Side-chain changes in a minibinder against FlaR

The starting design was a 63-residue minibinder that laid two helices against a mostly helical face of FlaR, a DNA topology modulation protein from Bacillales. All structures and binding effects described here were computed, and none was measured.

Target sequence: MEKKIPRKIHIIGSVGSGKTTLARSLSARMDAPFYELDNVVWIRADAGDIRRDDEAIVALLQQMVQSESWVSEGAHYHHWVRPALEEADLILFLSPSYLTRCRQIVKRFIKQKLGTEQANYKPTFEMLIKMFKWNHSYEREGKRKIAAMLTPYTDKVIVVQSGKQALAQFRNQS

Starting binder sequence: LEEELRRIDYESRPWLWEIAQEVAALAERGVSTAERVRILMREVARAERRIARRFRDARRRAA

Predicted complex (target, then binder):
């Protein structure tokens, strides 16, 4: 019996995990909208990004997850992410090694500086340093908190080490 | 082997971080952003080759 292809996918992982690249690939394959949760949390503005309050974040997420199909991605482990977790048919936990994440942070920065990749933030050296700090904080604390948050959803969580490994899941099903 | 690979991964953390900090600080000497990107690419590539050698050597010792 053929498995049903997932229509609603949430991808969770640290900065530098490759989650955005994976989300774009899946969005294209599924012909489904793609949502970066950083854009739900932050209003992008020339004078500096403005964080939405949690109530507004939840409202936007509830609107986004009501469509028939979607792909979302983020590194967030606060309760306001719950609408995406509950509505997802599949949760992909993208967990490459710490060193791999560091490599990808630098690679993404360089691509953004050269204009070959879209950036949510201005790609400054200051931001590069912040991304390293966030990656370290993720390794010390965030990874554990995400695992705890995902416990109720274990039956629809798949842990992968790369976007390539994740995409291989769907090749076998499609 | 996996314990040793994990150790190499952990020990390599400061190298990329330190490179990024040092290259970012070159702005204080008037080094242009374009030149800092080129230096970053070069120094990261050099570090990656060293790290790759450490992983290769660890696998060889385990074989």
């Amino acid at each position: 019996m053929e498995k049903k292809i997932p229509r609603k996918i949430h991808i969770i992982g640290s900065v530098g995990s490759g989650k955005t690249t994976l989300a774009r690939s899946l969005s294209a394959r599924m012909d489904a909208p793609f949502y970066e949760l950083d854009n739900v949390v932050w209003i992008r503005a020339d004078a500096g990004d403005i964080r939405r309050d949690d109530e507004a974040i939840v409202a936007l997420l509830q609107q986004m997850v009501q469509s028939e199909s979607w792909v979302s991605e983020g590194a967030h482990y606060h309760h306001w992410v719950r609408p995406a977790l509950e509505e997802a048919d599949l949760i992909l936990f993208l967990s490459p090694s710490y060193l791999t994440r560091c490599r990808q942070i630098v690679k993404r920065f360089i691509k953004q500086k050269l204009g070959t990749e879209q950036a949510n933030y201005k790609p400054t050296f200051e931001m590069l340093i912040k991304m390293f700090k966030w990656n370290h904080s993720y390794e010390r604390e965030g990874k554990r908190k995400i695992a705890a948050m995902l416990t109720p959803y274990t039956d629809k969580v798949i842990v992968v080490q790369s976007g390539k490994q994740a995409l291989a899941q769907f090749r076998n099903q499609s | 082997l996996e314990e040793e690979l994990r150790r190499i991964d952990y020990e390599s953390r400061p190298w990329l971080w330190e490179i990024a900090q040092e290259v970012a600080a070159l702005a204080e000497r008037g080094v242009s952003t374009a030149e800092r990107v080129r230096i970053l690419m070069r120094e990261v590539a050099r570090a990656e080759r060293r790290i790759a050698r450490r992983f290769r050597d660890a696998r060889r010792r385990a074989a």

The binder's first helix ran from target Ser97 and Leu99 across Phe132 to Phe125. Its second helix returned from target Phe125 over Phe109, Ile110 and Val106 to Leu99. Salt bridges joined binder Arg13 to target Glu139 and binder Glu48 to target Arg103. Each step mutated the current lead, initially this design, and was compared with it.

The first step, Leu40Gly, changed a second-helix leucine that rested against target Val106 and Phe109. The mutation lowered predicted affinity and was dropped. The variant could not be placed reliably on the target. Glycine probably left a hydrophobic patch uncovered, and it may also have loosened the helix.

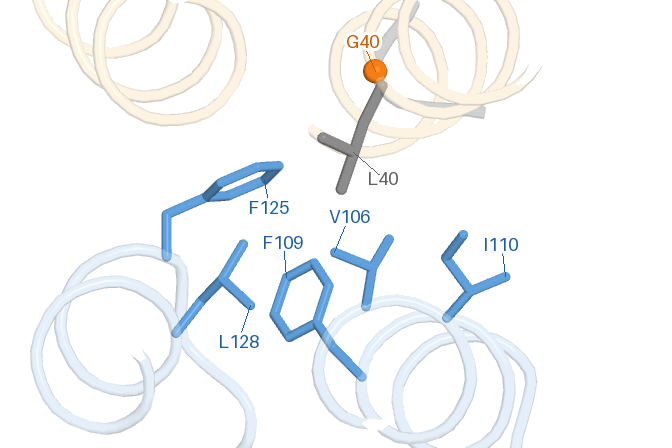
Leu40Gly is laid onto the earlier design's pose, with the old side chain gray, the new residue orange and target Val106, Phe109, Ile110, Phe125 and Leu128 blue. In every panel, a dashed line is a polar contact in that particular model; a bond that most other predictions lack is treated as absent in the text.

Gln21Met replaced a first-helix glutamine that only grazed target Ile129. The variant was predicted to be about as good a binder as the current lead and was not kept. Methionine settled against Ile129, and binder Leu40 reached target Ile110, but the added hydrophobic contact apparently counted for little.

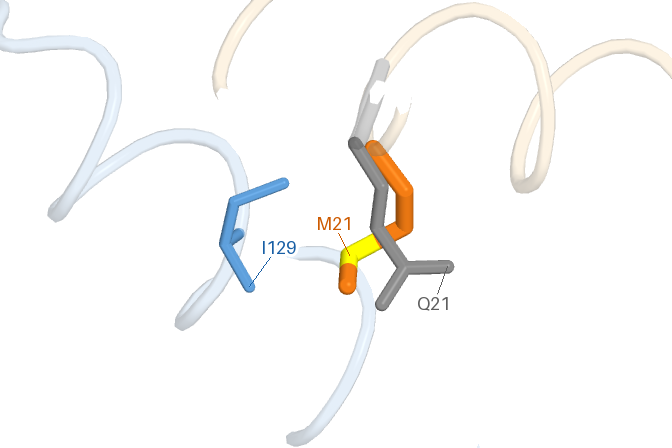
Gln21Met is shown beside target Ile129.

Trp17Tyr altered a first-helix ring that lay against target Ile129, Phe132 and Lys133. Once it was in the sequence, computed affinity was lower, and the lead stood. No dependable bound model emerged. The smaller ring may have covered this patch less well in the starting design's surroundings.

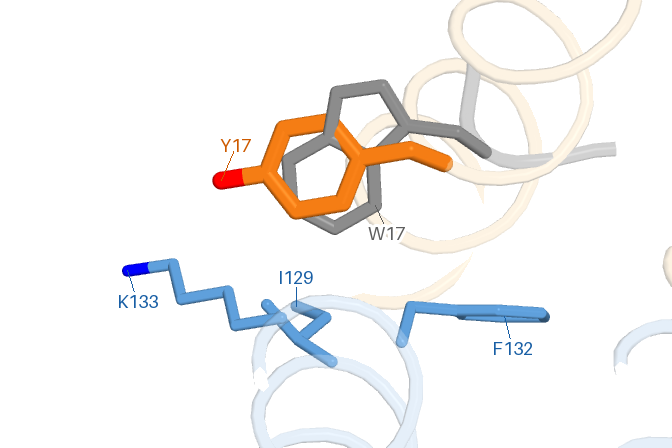
Trp17Tyr is shown with target Ile129, Phe132 and Lys133.

Thr33Ile changed a second-helix residue in light contact with target Lys113 and Phe125. It reduced predicted affinity and was set aside. The variant's placement was uncertain, but a small polar side chain may suit this spot near the start of the helix better than a hydrophobic one.

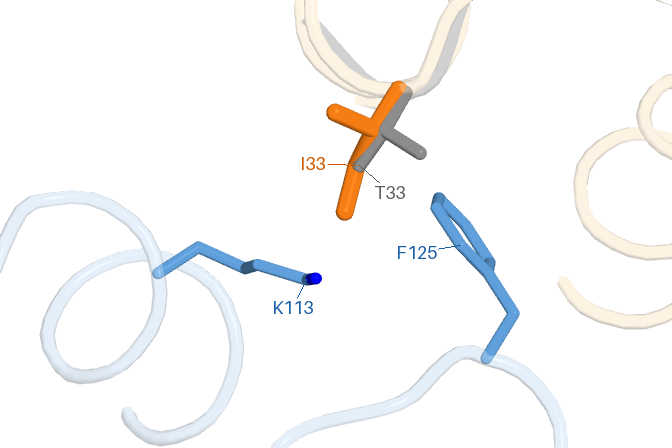
Thr33Ile is overlaid on the earlier design's pose near target Lys113 and Phe125.

The next step combined Asp9Glu, Arg13Gly and Trp17Tyr on the first helix. Asp9 had hydrogen-bonded to target Ser97 and touched Leu99, Arg13 had met target Tyr98 and Glu139, and Trp17 had covered target Ile129, Phe132 and Lys133. The variant was modelled as a far better binder and became the current lead, with all three mutations carried forward.

Glu9 kept the hydrogen bond, Tyr17 stayed against target Ile129 and Phe132, and Gly13 gave up the salt bridge and merely brushed target Tyr98, Leu99 and Cys102. Binder Pro14 now met target Tyr98, and binder Leu40 met Ile110. Removing the long arginine may have let the helix sit closer, although that mutation was never tested alone. Trp17Tyr had been unfavorable by itself, so its partners either outweighed its cost or changed its surroundings.

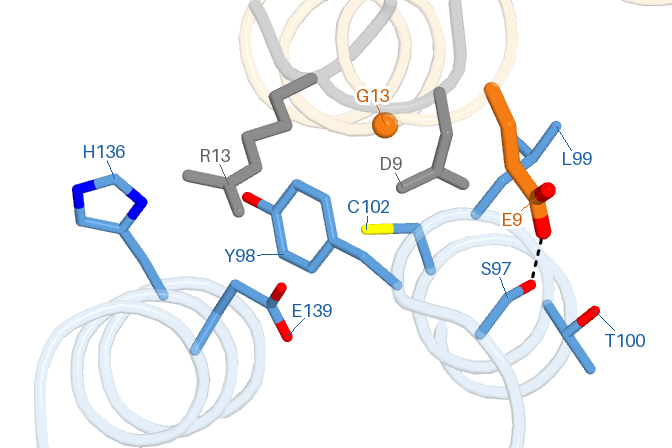
Asp9Glu and Arg13Gly are shown with target residues including Ser97, Tyr98, Leu99, Cys102 and Glu139.

Leu16Val, Leu40Arg and Glu48Gln came together. In the lead, Leu16 touched target Cys102 and Arg103, Leu40 touched target Phe109 and Ile110, and Glu48 paired with Arg103. With these in place, expected affinity was far lower, and they were discarded. No trustworthy complex was obtained. A shorter side chain at 16, a charge in a hydrophobic patch and a lost salt bridge could each have contributed.

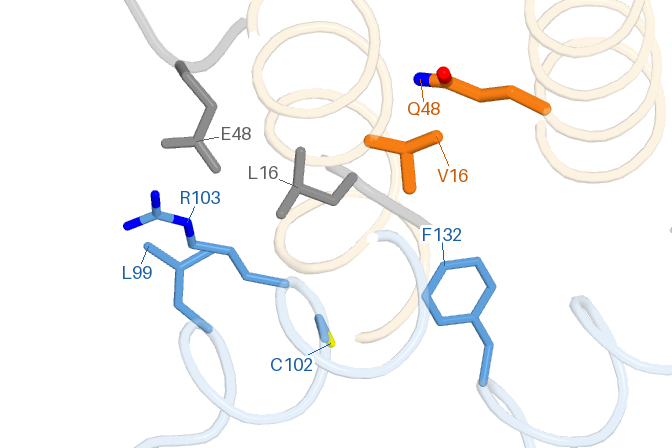
Leu16Val and Glu48Gln are shown with target Leu99, Cys102, Arg103 and Phe132.

Ser12Tyr, Arg36Val and Glu48Gly replaced residues that contacted target Leu99, Phe125 and Arg103, respectively. Together they cut predicted affinity sharply and were rejected. The binding arrangement was unresolved. Glycine could not supply the salt bridge, and tyrosine may have crowded Leu99, but the effects could not be separated.

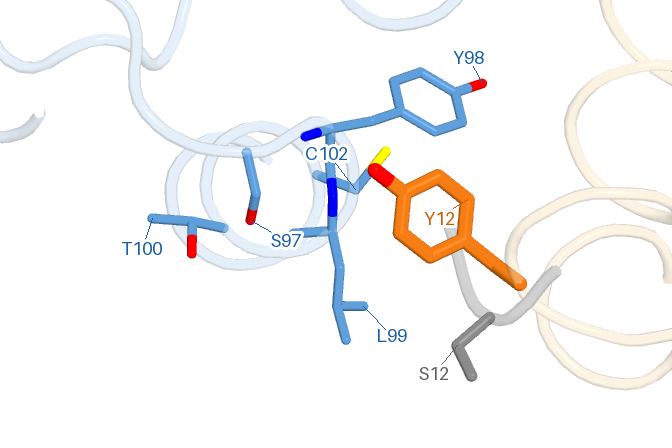
Ser12Tyr is laid onto the earlier design's pose beside target Ser97, Tyr98, Leu99, Thr100 and Cys102.

Glu9Asp, Arg36Leu and Leu40Tyr followed. Glu9 had engaged target Ser97 and Leu99, Arg36 target Phe125, and Leu40 target Phe109 and Ile110. This variant was predicted to bind about as well as the current lead, which stayed. Asp9 hydrogen-bonded to Ser97 and the backbone of target Tyr98 and Leu99, Leu36 held Phe125, and Tyr40 spanned target Val106, Phe109, Phe125 and Leu128. However, binder Ala24 lost target Phe125 and Ile129, and binder Val37 lost Phe125, so gains and losses may have cancelled.

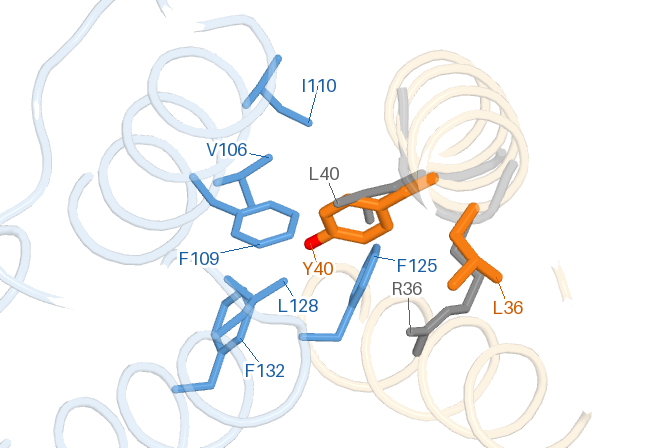
Leu40Tyr and Arg36Leu are shown with target Val106, Phe109, Ile110, Phe125, Leu128 and Phe132.

Gly13Phe, Leu16Tyr and Val23Phe put aromatic rings along the first helix. Gly13 had skimmed target Tyr98, Leu99 and Cys102, Leu16 had met target Cys102 and Arg103, and Val23 had met target Phe125. Once they were introduced, computed affinity was far lower, and none was retained. The model gave no clear placement, plausibly because the added bulk held the helix off the target.

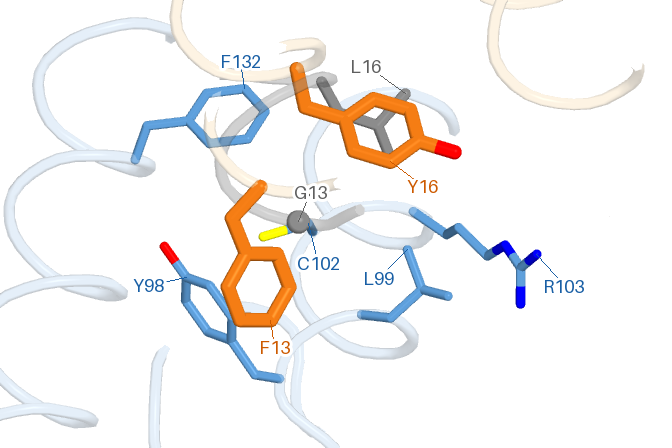
Leu16Tyr and Gly13Phe are overlaid on the earlier design's pose with target Tyr98, Leu99, Cys102, Arg103 and Phe132.

Thr33Asp changed the threonine that lightly touched target Lys113 and Phe125. It left predicted affinity about the same and was not adopted. Aspartate formed a salt bridge with Lys113, but at the interface edge such a pair may do little more than repay the cost of displacing water.

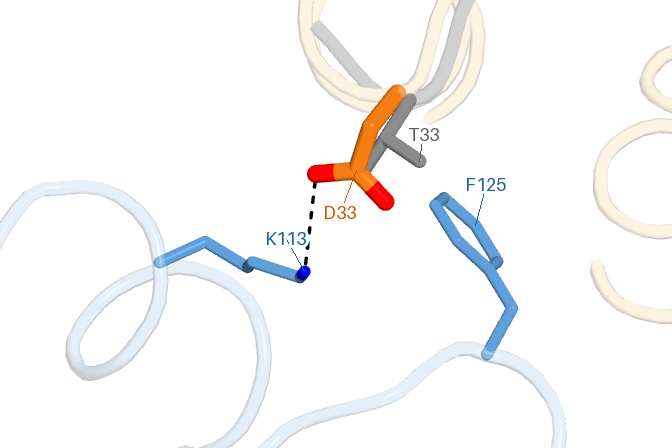
Thr33Asp is shown with target Lys113 and Phe125.

Ser12Gly, Trp15Arg and Tyr17Met were tried together. Ser12 had touched target Leu99, Trp15 had no consistent partner, and Tyr17 had lain against target Ile129 and Phe132. The variant was modelled as roughly equal to the current lead, which remained. Gly12 hardly reached Leu99, Arg15 also lacked a stable contact, and Met17 kept only Phe132. In this background, position 17 apparently did not need a ring.

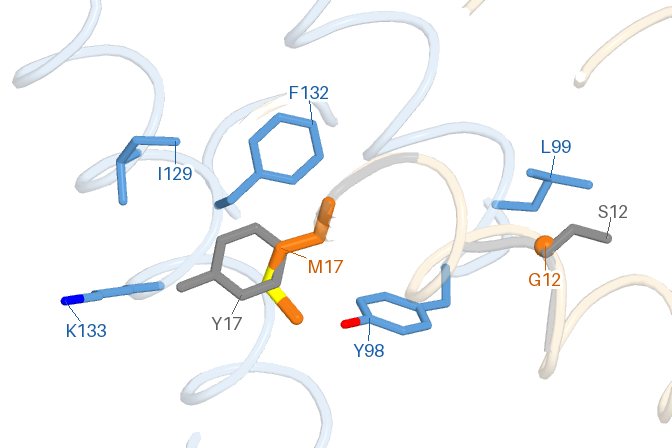
Tyr17Met and Ser12Gly are shown with target Tyr98, Leu99, Ile129, Phe132 and Lys133.

Glu48Arg reversed the charge of the second-helix residue paired with target Arg103. With it in the sequence, expected affinity was lower, so glutamate stayed. The new arginine sat close to Arg103, and exchanging attraction for repulsion was the likely cause.

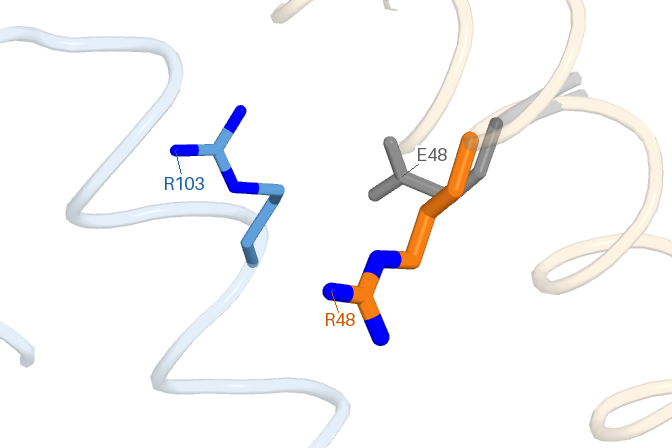
Glu48Arg is shown beside target Arg103.

Leu16Met, Met41Gln and Glu48Leu involved both helices. Leu16 had contacted target Cys102 and Arg103, Met41 target Ile110 and Leu114, and Glu48 the charge of Arg103. The set greatly reduced predicted affinity and was dropped. No reliable bound structure resulted. Losing the salt bridge, putting a polar amide against hydrophobic residues and reshaping position 16 were all possible causes.

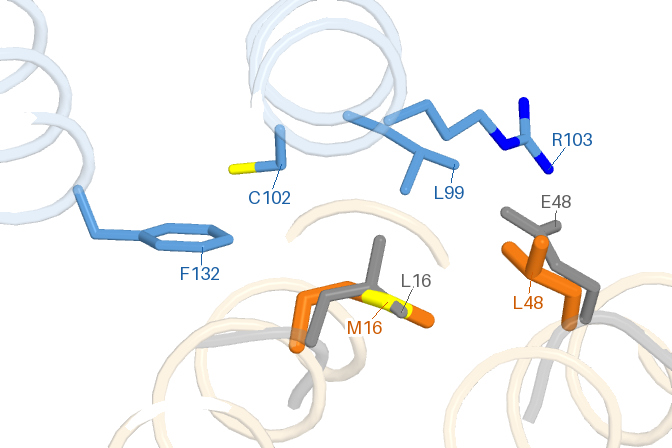
Leu16Met and Glu48Leu are laid onto the earlier design's pose with target Leu99, Cys102, Arg103 and Phe132.

Pro14Leu replaced a first-helix proline that leaned on target Tyr98. The variant was predicted to be a better binder and became the current lead. Leucine kept that contact, and binder Tyr10 and Tyr17 both reached target His136, although binder Glu9 lost its hydrogen bond to target Ser97. Proline cannot donate a backbone hydrogen bond, so leucine probably allowed a more regular helix that presented the tyrosines better.

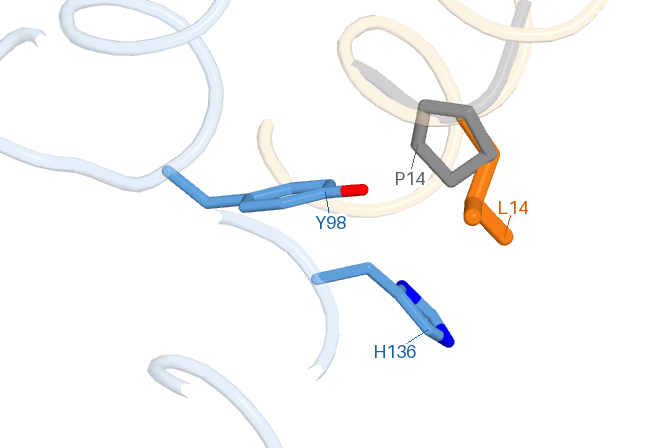
Pro14Leu is shown with target Tyr98 and His136.

Gly13Trp changed the glycine lying just within reach of target Tyr98, Leu99 and Cys102. Once it was present, computed affinity was far lower, and glycine was kept. The variant had no well-defined position on the target. This single mutation suggested that the lead had no room for a large side chain at 13.

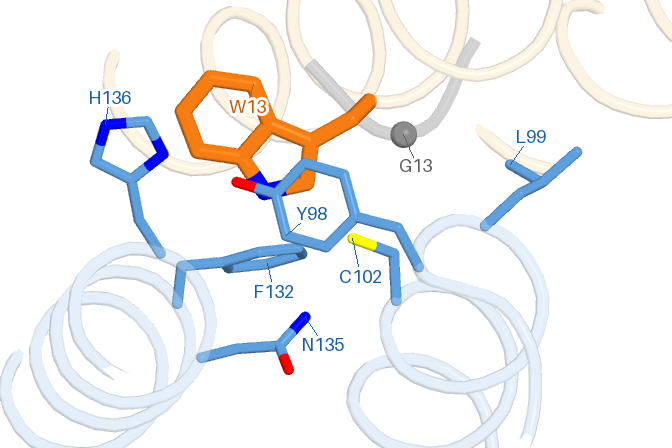
Gly13Trp is shown with target Tyr98, Leu99, Cys102, Phe132, Asn135 and His136.

Tyr10Asn, Gln21Phe and Glu48Trp made up another step. Tyr10 had rested against target Tyr98, His136 and Glu139, Gln21 had grazed target Ile129, and Glu48 had paired with target Arg103. The mutations lowered predicted affinity and were not carried forward. Asn10 kept only faint contact with Tyr98 and Glu139, and binder Tyr17 lost His136. Phe21 met Ile129, while Trp48 lay against target Leu99 and Arg103 without a salt bridge. The new hydrophobic contacts apparently failed to offset the losses.

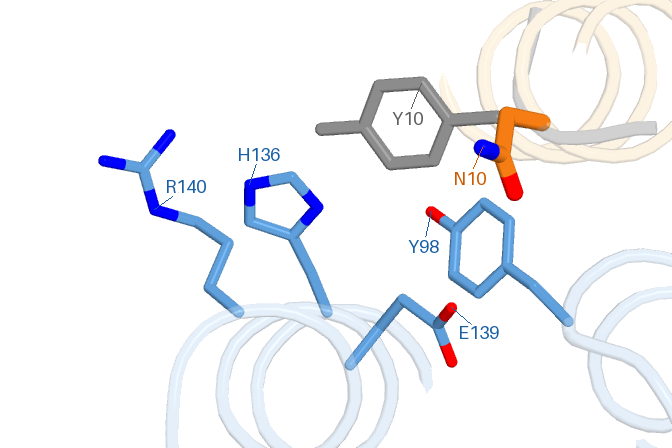
Tyr10Asn is shown with target Tyr98, His136, Glu139 and Arg140.

Ala24Arg lengthened a first-helix residue touching target Phe125 and Ile129. The variant was expected to bind about as well as the current lead and was not taken up. Arginine kept both contacts, perhaps through its hydrocarbon stem with the charge facing water. Binder Ala20 and Gln21 gained target Leu128 and Ile129, respectively, while binder Thr33 lost Phe125.

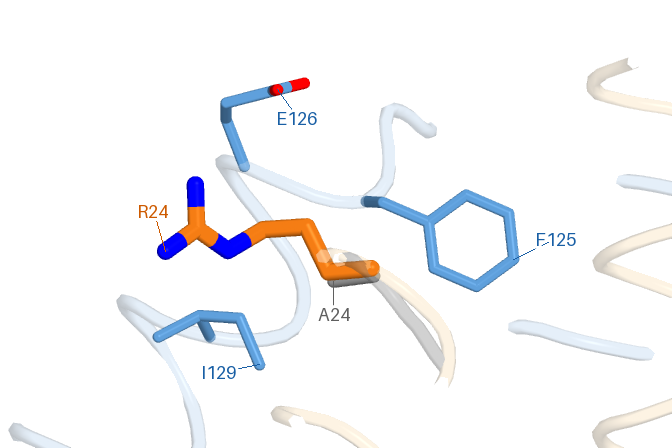
Ala24Arg is shown with target Phe125, Glu126 and Ile129.

The best design overall carried Asp9Glu, Arg13Gly, Pro14Leu and Trp17Tyr. It was predicted to bind far better than the start, and its interface was modelled with confidence.

Final binder sequence: LEEELRRIEYESGLWLYEIAQEVAALAERGVSTAERVRILMREVARAERRIARRFRDARRRAA

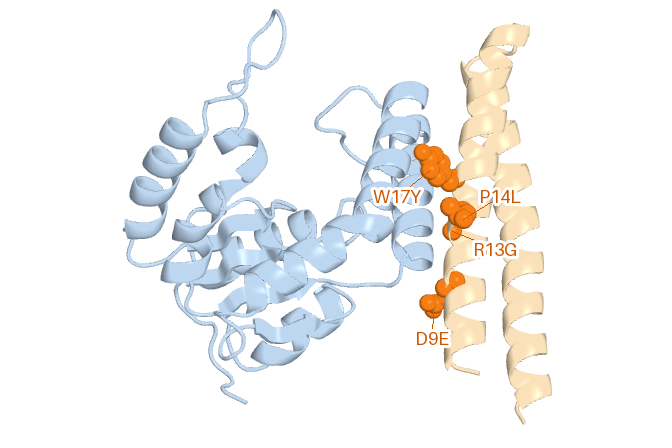
The whole final complex is shown with the target pale blue, the binder pale orange and the side chains that differ from the start as orange spheres.

The predictions favored a regular first helix lying close to the target, with glycine at binder position 13 and leucine rather than proline at 14. In the best model, binder Tyr10 and Leu14 covered target Tyr98, while binder Leu16, Tyr17 and Ala20 surrounded target Phe132. Methionine also served at 17 in one combination. On the second helix, the predictions favored a substantial, largely hydrophobic residue at 40, which with binder Met41 and Val44 covered target Val106, Phe109, Ile110 and Leu114. They also favored glutamate at 48, opposite target Arg103. Every variant lacking it fared worse, though only the charge reversal was tested alone.

The models argued against bulk at binder position 13, glycine at 40, isoleucine at 33 and a positive charge at 48. Arginine at 40, glutamine at 41 and replacements of Tyr10 or Leu16 were suspect only as parts of combinations. Extra contacts from positions 21, 24 and 33, even a new salt bridge, brought no clear predicted gain.